Target: a DUF559 domain-containing protein from Candidatus Andersenbacteria, MPYVYTRKDIQEIRSTLRKRMTVPELVFWTAVRDRKLKGYKFRRQYSVGRYVVDFYCSQARLGIEIDGESHFVDDQKEYDNVRGEYISALGIKVLRYTNEEIMKNLNGVLQDIGTHLP
Starting minibinder: MSLEIVFEYKGKEYEVSLRFNDDGTITFKVGDKELEADVPINDLNKEFLYQAMKLLAKIILEQ

Here is the predicted structure of the unmutated complex.
């Protein structure tokens, strides 16, 4: 029997897991909030259909996700594939960075993001 | 429990603290700013937390 996620199930799972910012997310947010990165506005926990993106810049249609190790074993891979296809179909590009990249190379991360901001 | 460092910025010293809260979150304080974050169990080590304290202090004081 195929496993089916409802919209409410997905939103509740992400809300529970991301109700508070992690330290790397706080570091990133503190660096980009209030238009600090090239004057662009980033929003936290932006809804894209049934999915939520950690940070989003509407001016550039650019999403940012900071991935620790939040894995749901095998169904995480399928979830990520479906989610990625949905978000990409809406013309939104998503950049992913690890916690280590944020904590040890924040300036490099911000520079990379800046290359995607017109 | 708390961690504390002294962070120097533009010739002035700032006390930076990190306090563990009862709900499993932490509170950073530098100057008059307080920020709250969740710390996953895998990141509960002093090296990570001191690194976070220094990085957040630098970002906040540069703003």
């Amino acid at each position: 029997m195929p496993y089916v996620y409802t919209r409410k199930d997905i939103q509740e799972i992400r809300s529970t897991l991301r109700k508070r910012m992690t330290v790397p997310e706080l570091v990133f947010w503190t660096a980009v909030r209030d238009r600090k990165l090239k004057g662009y506005k980033f929003r936290r926990q932006y809804s894209v259909g049934r999915y939520v993106v950690d940070f989003y810049c509407s001016q550039a249609r650019l999403g940012i996700e900071i991935d620790g190790e939040s894995h749901f074993v095998d169904d995480q891979k399928e979830y990520d594939n479906v989610r990625g296809e949905y978000i990409s179909a809406l013309g939104i590009k998503v950049l992913r960075y690890t916690n280590e990249e944020i904590m040890k190379n924040l300036n490099g991360v911000l520079q990379d993001i800046g290359t995607h901001l017109p | 429990m708390s961690l504390e460092i002294v962070f120097e910025y533009k010739g002035k010293e700032y006390e930076v603290s990190l306090r563990f809260n009862d709900d499993g979150t932490i509170t950073f304080k530098v100057g008059d700013k307080e920020l709250e974050a969740d710390v996953p169990i895998n990141d509960l080590n002093k090296e990570f937390l001191y690194q976070a304290m220094k990085l957040l202090a630098k970002i906040i004081l540069e703003q």

All structures and outcomes here are computed, not measured: each change in binding reflects how a structure prediction model rates that variant's interface.

## Variant 1: V16A

Q: Val16 lies in the binder's second strand and has no steady contact with the target. The replacement, V16A, trims it to a smaller nonpolar side chain. What happens to predicted binding?

A: The predicted effect is negative, and the starting design remains the incumbent. Ala16 also has no steady target contact, but the whole binder shifts on the target, and the binder's Gln63 loses its side-chain hydrogen bond to the backbone of the target's Thr30. The smaller side chain may fill the binder's own interior less well, an indirect effect.

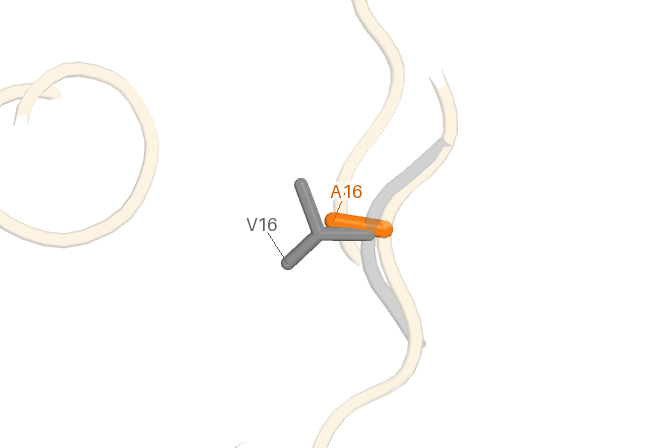
V16A, with the old binder laid onto the new pose, the old side chain gray and the new one orange; no target residue (blue elsewhere) is close enough to be drawn. Each close-up shows one of several predicted models, with close polar atoms joined by dashes; only those that persist from model to model count as bonds in the text.

## Variant 2: D38L

Q: Asp38, in the binder's fourth strand, lies against the target's Arg20, and its backbone hydrogen-bonds with the backbone of the target's Met21. Both target residues are in a loop. D38L swaps a negative charge for a nonpolar side chain. Does the model favor it?

A: It does: the predicted effect is positive, and D38L is carried forward in the new incumbent. Leu38 still rests on Arg20 and keeps the backbone bond with Met21, adding another with Val23. A likely reason is that a nonpolar side chain suits this spot better than a charged one, even beside an arginine.

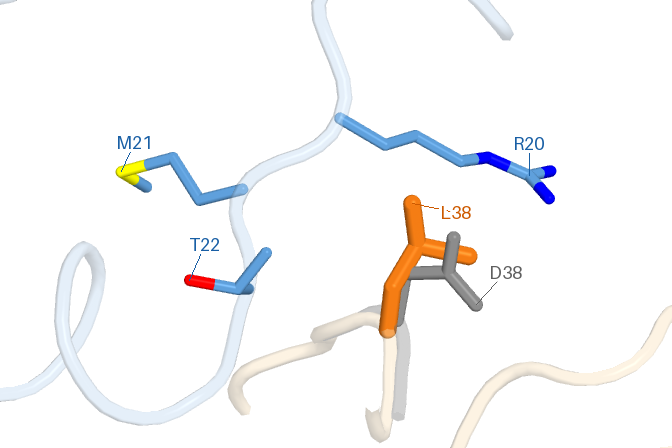
D38L, shown with target residues Arg20, Met21 and Thr22.

## Variant 3: L44Y

Q: Leu44 sits in a binder loop, without a steady target contact. L44Y brings in a larger aromatic side chain with a hydroxyl group. Does the added reach change the prediction?

A: The predicted effect is neutral, so the incumbent stays. Tyr44 does reach the target, packing against Val23 and hydrogen-bonding to that residue's backbone. Elsewhere, the binder's Leu56 gains contact with the target's Thr30, while Leu38 loses its backbone bond with Val23. The gains and the loss may roughly cancel.

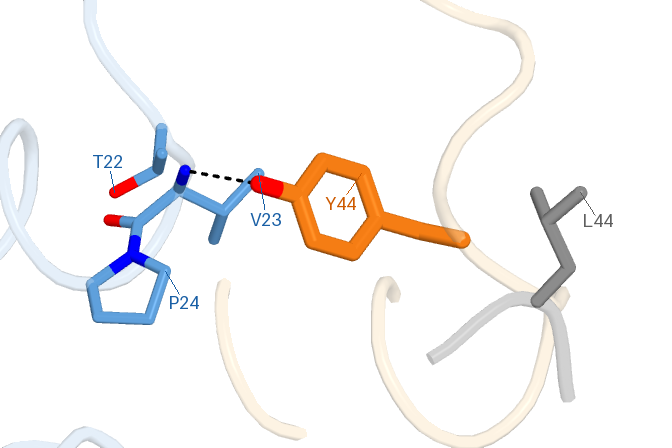
L44Y, shown with target residues Thr22, Val23 and Pro24.

## Variant 4: L56N

Q: Leu56, on the binder's helix, packs against Leu26 and Val27 on a helix of the target. L56N puts a polar amide in its place. How does the interface respond?

A: The predicted effect is strongly negative, and the incumbent stands. The model no longer settles on a reliable placement for the binder, so the contacts of Asn56 can't be read. The likely reason is polarity: an amide is a poor partner for the nonpolar side chains of Leu26 and Val27.

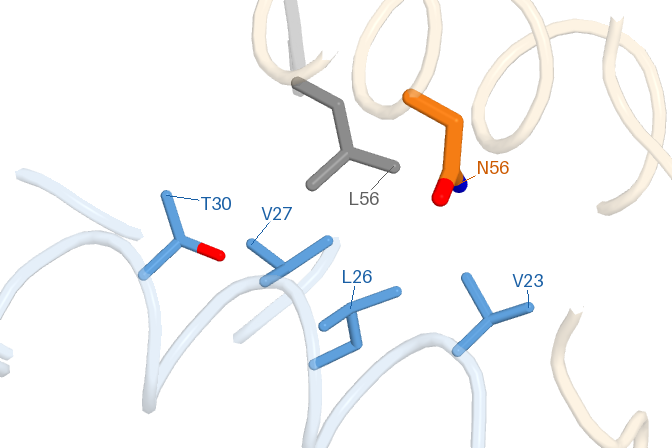
L56N, shown with target residues Val23, Leu26, Val27 and Thr30.

## Variant 5: T25D

Q: Thr25, in the binder's third strand, packs against the target's Arg20. T25D offers that arginine a negative charge. Is binding predicted to improve, hold or weaken?

A: It weakens: the predicted effect is negative, and T25D is dropped. Asp25 does form a salt bridge with Arg20, just as simple charge matching suggests. The contacts therefore don't explain the result; they show only that a new salt bridge is no guarantee of a better prediction.

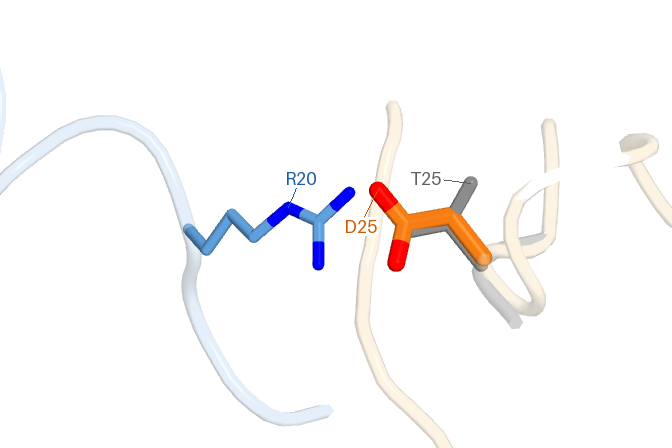
T25D, shown with target residue Arg20.

## Variant 6: L38N

Q: Position 38 comes up again. In the incumbent, Leu38 packs on the target's Arg20 and makes backbone hydrogen bonds with Met21 and Val23. L38N makes the side chain polar but leaves it uncharged. What does the model predict?

A: A strongly negative effect, so Leu38 stays. No dependable pose emerges, which leaves the new contacts unknown. Together with the earlier gain from aspartate to leucine, this fits the inference that position 38 prefers a nonpolar side chain to a polar one, charged or not.

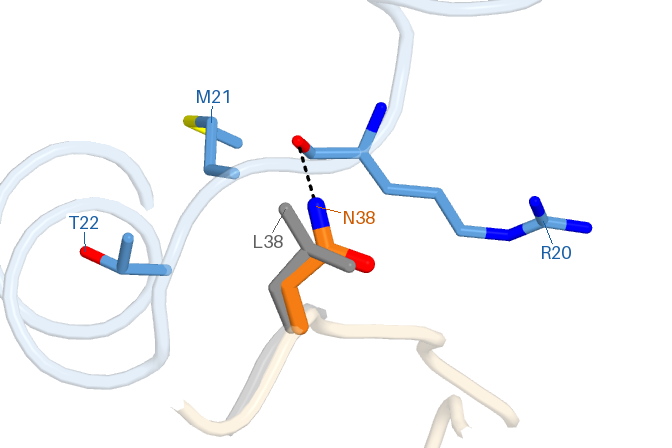
L38N, shown with target residues Arg20, Met21 and Thr22.

## Variant 7: Q63D

Q: Gln63, the binder's last residue, hydrogen-bonds through its side chain to the backbone of the target's Thr30 and lies against Lys36. Q63D exchanges the neutral amide for a negative charge. Which way does the prediction move?

A: Hardly at all. The predicted effect is neutral, and the incumbent keeps Gln63. Asp63 gains a salt bridge with Lys36, as opposite charges would suggest, but the hydrogen bond to Thr30 is gone. One polar contact seems to have been traded for another of similar worth.

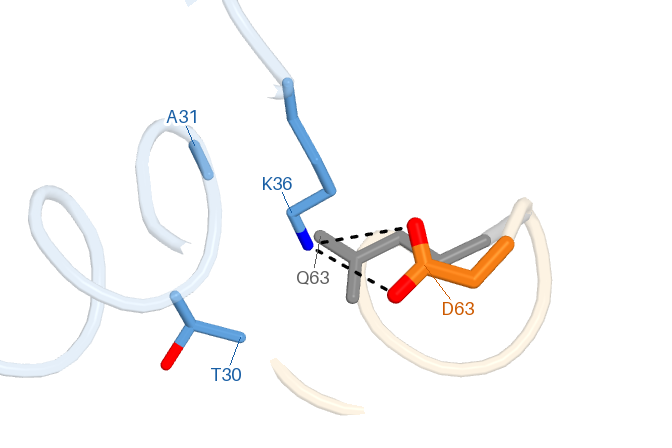
Q63D, shown with target residues Thr30, Ala31 and Lys36.

## Variant 8: F7H

Q: Phe7 is in the binder's first strand and has no steady contact with the target. F7H keeps an aromatic ring but makes it smaller and more polar. Can a residue in this position affect the prediction?

A: The predicted effect is positive, and F7H joins D38L in the new incumbent. His7 makes no steady target contact either. The changes lie elsewhere: the binder's Phe28 now packs on the target's Val23, and Leu56 and Ile60 pack on Thr30, while Gln63 leaves Lys36. The influence must be indirect, and the contacts don't show how it arises.

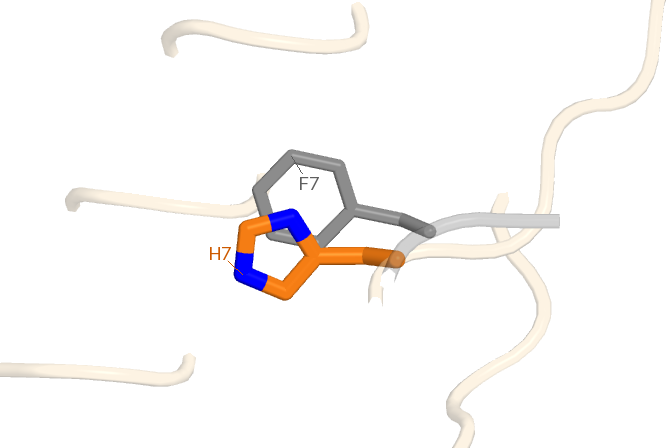
F7H, with no target residue close enough to be drawn.

## Variant 9: V39I

Q: Val39, in a binder loop, makes only marginal contact with the target's Val23. V39I lengthens the side chain slightly and keeps it nonpolar. Does that matter?

A: Apparently not: the predicted effect is neutral, and Val39 stays. Ile39 has no steady target contact, so even the marginal touch on Val23 disappears. Since so little contact was at stake and the two side chains are so alike, a flat result is unsurprising.

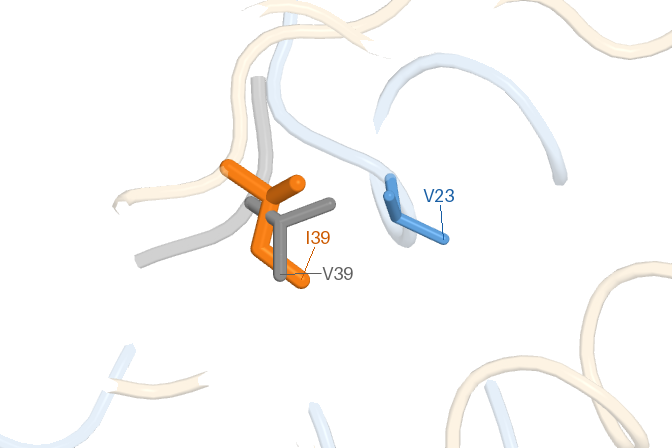
V39I, shown with target residue Val23.

## Variant 10: I26L

Q: Ile26, in the binder's third strand, only grazes the target's Val23. I26L keeps the same number of carbons but arranges them differently. Is this a safe exchange?

A: Not according to the model. The predicted effect is strongly negative, and the incumbent is unchanged. Leu26 has no steady target contact, and neighbors move: the binder's Phe28 loses the target's Leu26, while Leu56 and Ile60 lose Thr30. Ile59 gains Val27. The altered side-chain shape may disturb the binder's own packing, which would reach the interface indirectly.

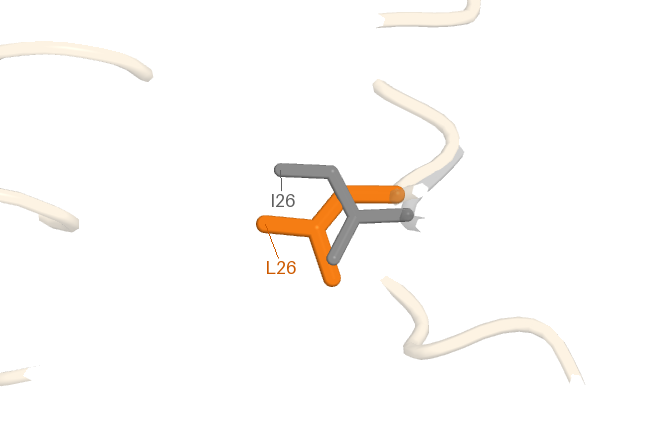
I26L, with the old binder laid onto the new pose and no target residue close enough to be drawn.

## Variant 11: A52R

Q: Ala52, on the binder's helix, comes only marginally close to the target's Val23 and Met103. A52R installs a long, positively charged side chain. How does the model rate it?

A: The predicted effect is strongly negative, and Ala52 is retained. The model finds no trustworthy placement, so any contacts of Arg52 remain unknown. Size and charge both plausibly count against arginine near two nonpolar target residues, and this variant can't separate them.

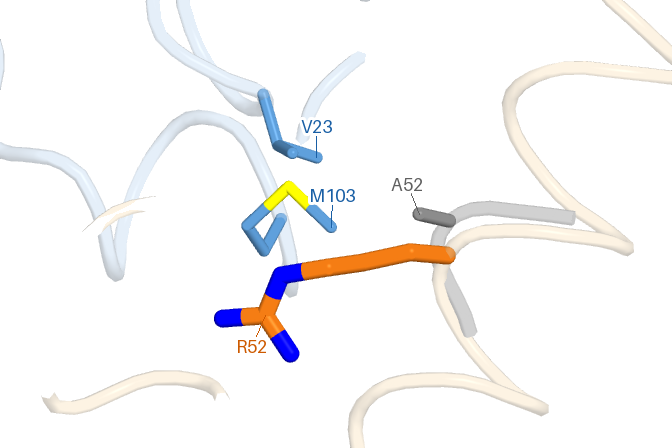
A52R, with the variant laid onto the earlier design's pose, shown with target residues Val23 and Met103.

## Variant 12: E36L

Q: Glu36, in the binder's fourth strand, is at the margin of contact with the target's Arg20 and Leu26. E36L removes the negative charge and adds a nonpolar side chain. What follows?

A: Little does. The predicted effect is neutral, and Glu36 stays in the incumbent. Leu36 still grazes the target's Leu26 but no longer Arg20. With such slight contact before and after, neither charge nor a nonpolar surface appears to count for much here.

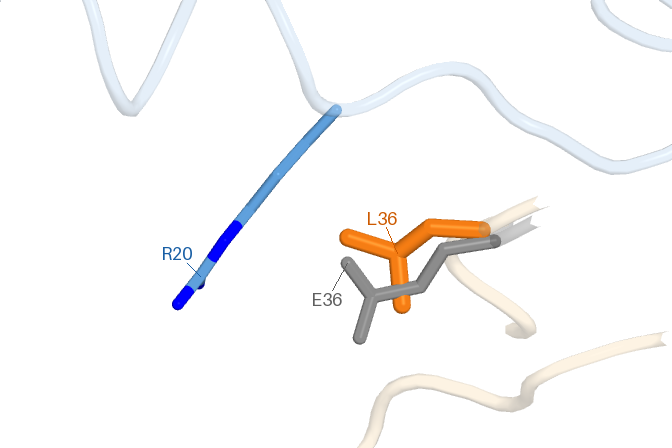
E36L, shown with target residue Arg20.

## Variant 13: A37Y

Q: Ala37, in the binder's fourth strand, packs against Val23 and Leu26 on the target's helix. A37Y replaces a very small side chain with a large aromatic one. Does the interface gain from it?

A: The predicted effect is strongly negative, so Ala37 remains. Tyr37 packs on the target's Leu26 and Trp29 and hydrogen-bonds to Thr30, yet the binder shifts to accommodate it. Phe28 loses Val23 and Leu26, and Leu35 loses Leu26, despite new contacts at Val39, Pro40 and Gln63. Tyrosine is probably too large for this position.

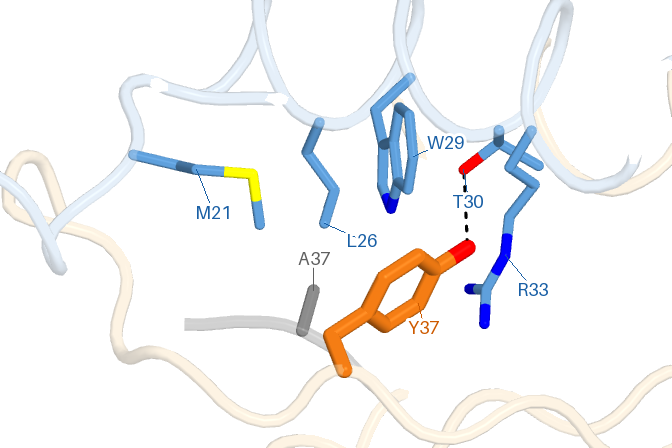
A37Y, with the old binder laid onto the new pose, shown with target residues Met21, Leu26, Trp29, Thr30 and Arg33.

## Variant 14: L55I

Q: Leu55, on the binder's helix, packs on the target's Val27 and Met103. L55I is a nonpolar replacement of equal size. Does the model distinguish between them?

A: Barely, if at all: the predicted effect is neutral, and the incumbent keeps Leu55. Ile55 packs on the same two target residues. The likely reason is that both side chains offer a similar nonpolar surface.

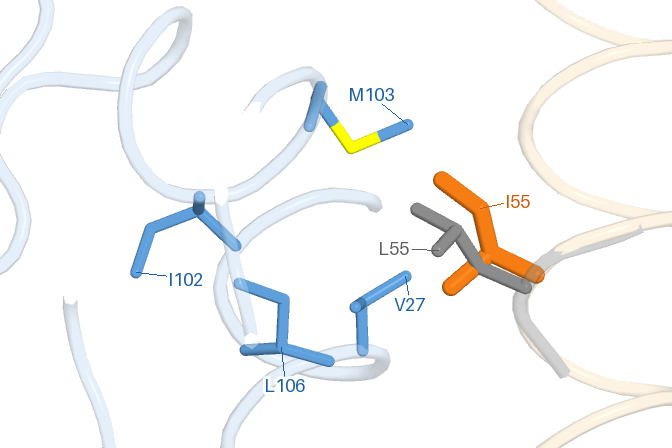
L55I, shown with target residues Val27, Ile102, Met103 and Leu106.

## Variant 15: A37V

Q: Ala37 still packs on the target's Val23 and Leu26. A37V enlarges it modestly and keeps it nonpolar. What becomes of the interface?

A: The predicted effect is strongly negative, and Ala37 is kept again. No reliable pose comes out, so Val37's contacts are unknown. Because valine is nonpolar, polarity can't be the cause; as with tyrosine, added size is the likelier problem.

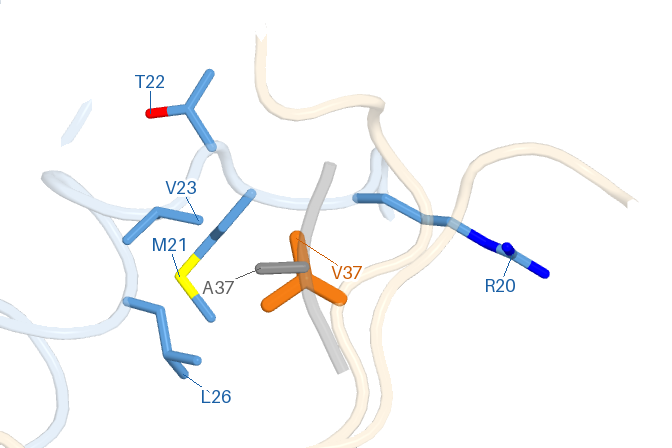
A37V, with the variant laid onto the earlier design's pose, shown with target residues Arg20, Met21, Thr22, Val23 and Leu26.

## Variant 16: P40N

Q: Pro40 sits in a binder loop with no steady target contact. P40N replaces its rigid ring with a flexible polar side chain. Is any effect predicted?

A: Yes, a positive one, and P40N is carried forward alongside D38L and F7H. Asn40 makes no steady target contact, and no contact changes elsewhere. The contacts therefore leave the gain unexplained.

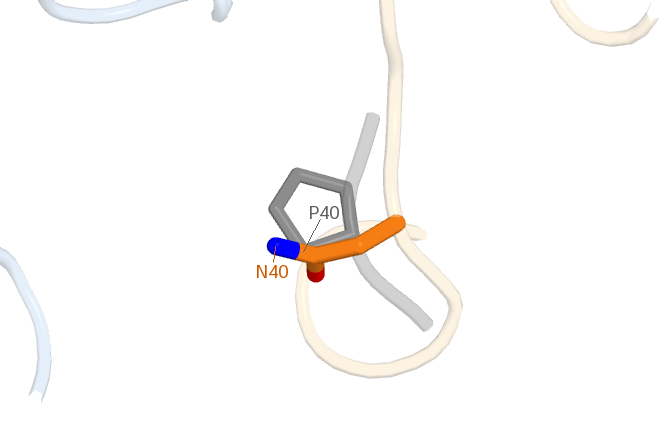
P40N, with no target residue close enough to be drawn.

## Variant 17: L44Y

Q: L44Y returns, now on an incumbent that also carries F7H and P40N. Leu44 still has no steady target contact. Does the changed background alter the answer?

A: No, the predicted effect is neutral once more, and Leu44 stays. Tyr44 packs on the target's Val23, this time without the hydrogen bond to its backbone. Contact with Val23 from this loop appears to add little.

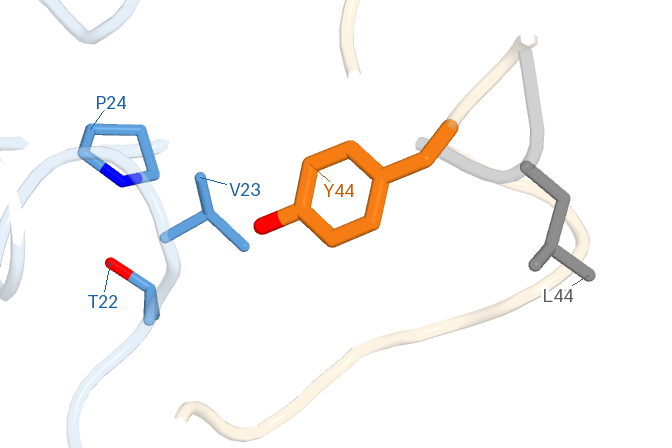
L44Y, shown with target residues Thr22, Val23 and Pro24.

## Variant 18: F28W

Q: Phe28, in the binder's third strand, packs on the target's Val23 and Leu26. F28W supplies a larger aromatic side chain. How does it fare?

A: The predicted effect is strongly negative, and Phe28 is kept. Trp28 packs on the same two residues, so the contacts don't account for the drop. Tryptophan's extra bulk may strain the fit, but that is only a guess.

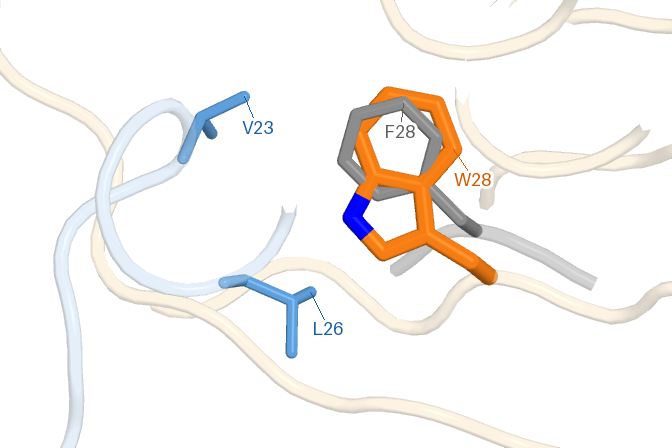
F28W, shown with target residues Val23 and Leu26.

## Variant 19: A37E

Q: Ala37 is tested with a charge. It packs on the target's Val23 and Leu26, and A37E brings a longer, negatively charged side chain. What does the model make of it?

A: The predicted effect is negative, and the incumbent holds. Glu37 forms a salt bridge with the target's Arg33 and packs on Met21 and Leu26, but the binder shifts. Phe28 loses Val23 and Leu26, and Leu35 loses Leu26, although Val39 and Asn40 gain contacts. Size again seems the likely obstacle, with the salt bridge not making up for it.

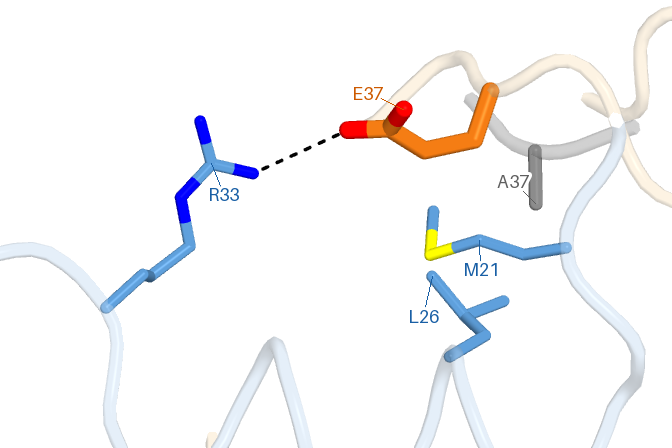
A37E, with the old binder laid onto the new pose, shown with target residues Met21, Leu26 and Arg33.

## The best design

The overall best is the starting design with D38L/F7H/P40N, and its predicted effect relative to the start is strongly positive.

Final design: MSLEIVHEYKGKEYEVSLRFNDDGTITFKVGDKELEALVNINDLNKEFLYQAMKLLAKIILEQ

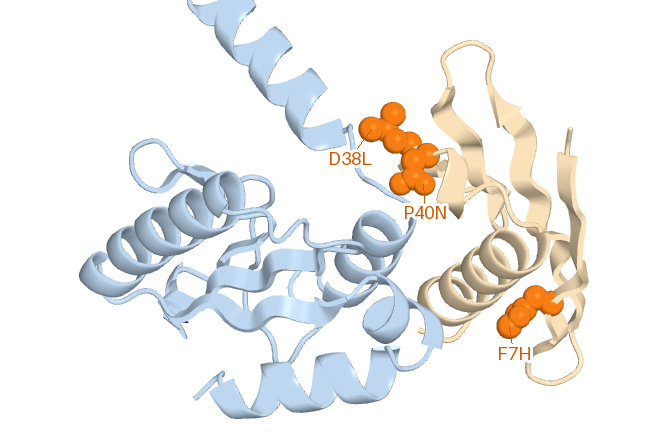
The whole final complex, with the target pale blue, the binder pale orange, and the side chains that differ from the start as orange spheres.

## What this target wants from a binder

Q: Which binder positions carry the interface, and what do the predictions favor at each?

A: The core is nonpolar. On the binder's helix, Phe48, Leu55, Leu56, Ile59 and Ile60 cover target residues from Val23 to Ala31, plus Met103 and Leu106. Leucine is strongly favored over asparagine at 56, while leucine and isoleucine serve equally at 55. Gln51 adds a side-chain hydrogen bond to the backbone of Met103. Phe48, Gln51, Ile59, Ile60 and Leu35 were never varied, so their importance is inferred from contacts alone.

On the strands, Phe28, Leu35 and Ala37 meet the target's Val23 and Leu26. Phenylalanine is favored over tryptophan at 28. Position 37 calls for alanine: valine, tyrosine and glutamate all lower the prediction. At 38, beside Arg20, leucine is favored over both aspartate and asparagine.

Q: What is best avoided, and what remains uncertain?

A: The predictions argue against bulk at 37, arginine at 52 and polar side chains at 38 and 56. New polar contacts are no assurance of improvement: salt bridges accompany losses at 25 and 37 and no change at 63. Positions 36, 39 and 44 tolerate the replacements tried. Residues away from the target still matter, since isoleucine at 26, valine at 16, histidine at 7 and asparagine at 40 are each favored over the one alternative tested, for reasons the contacts leave largely open.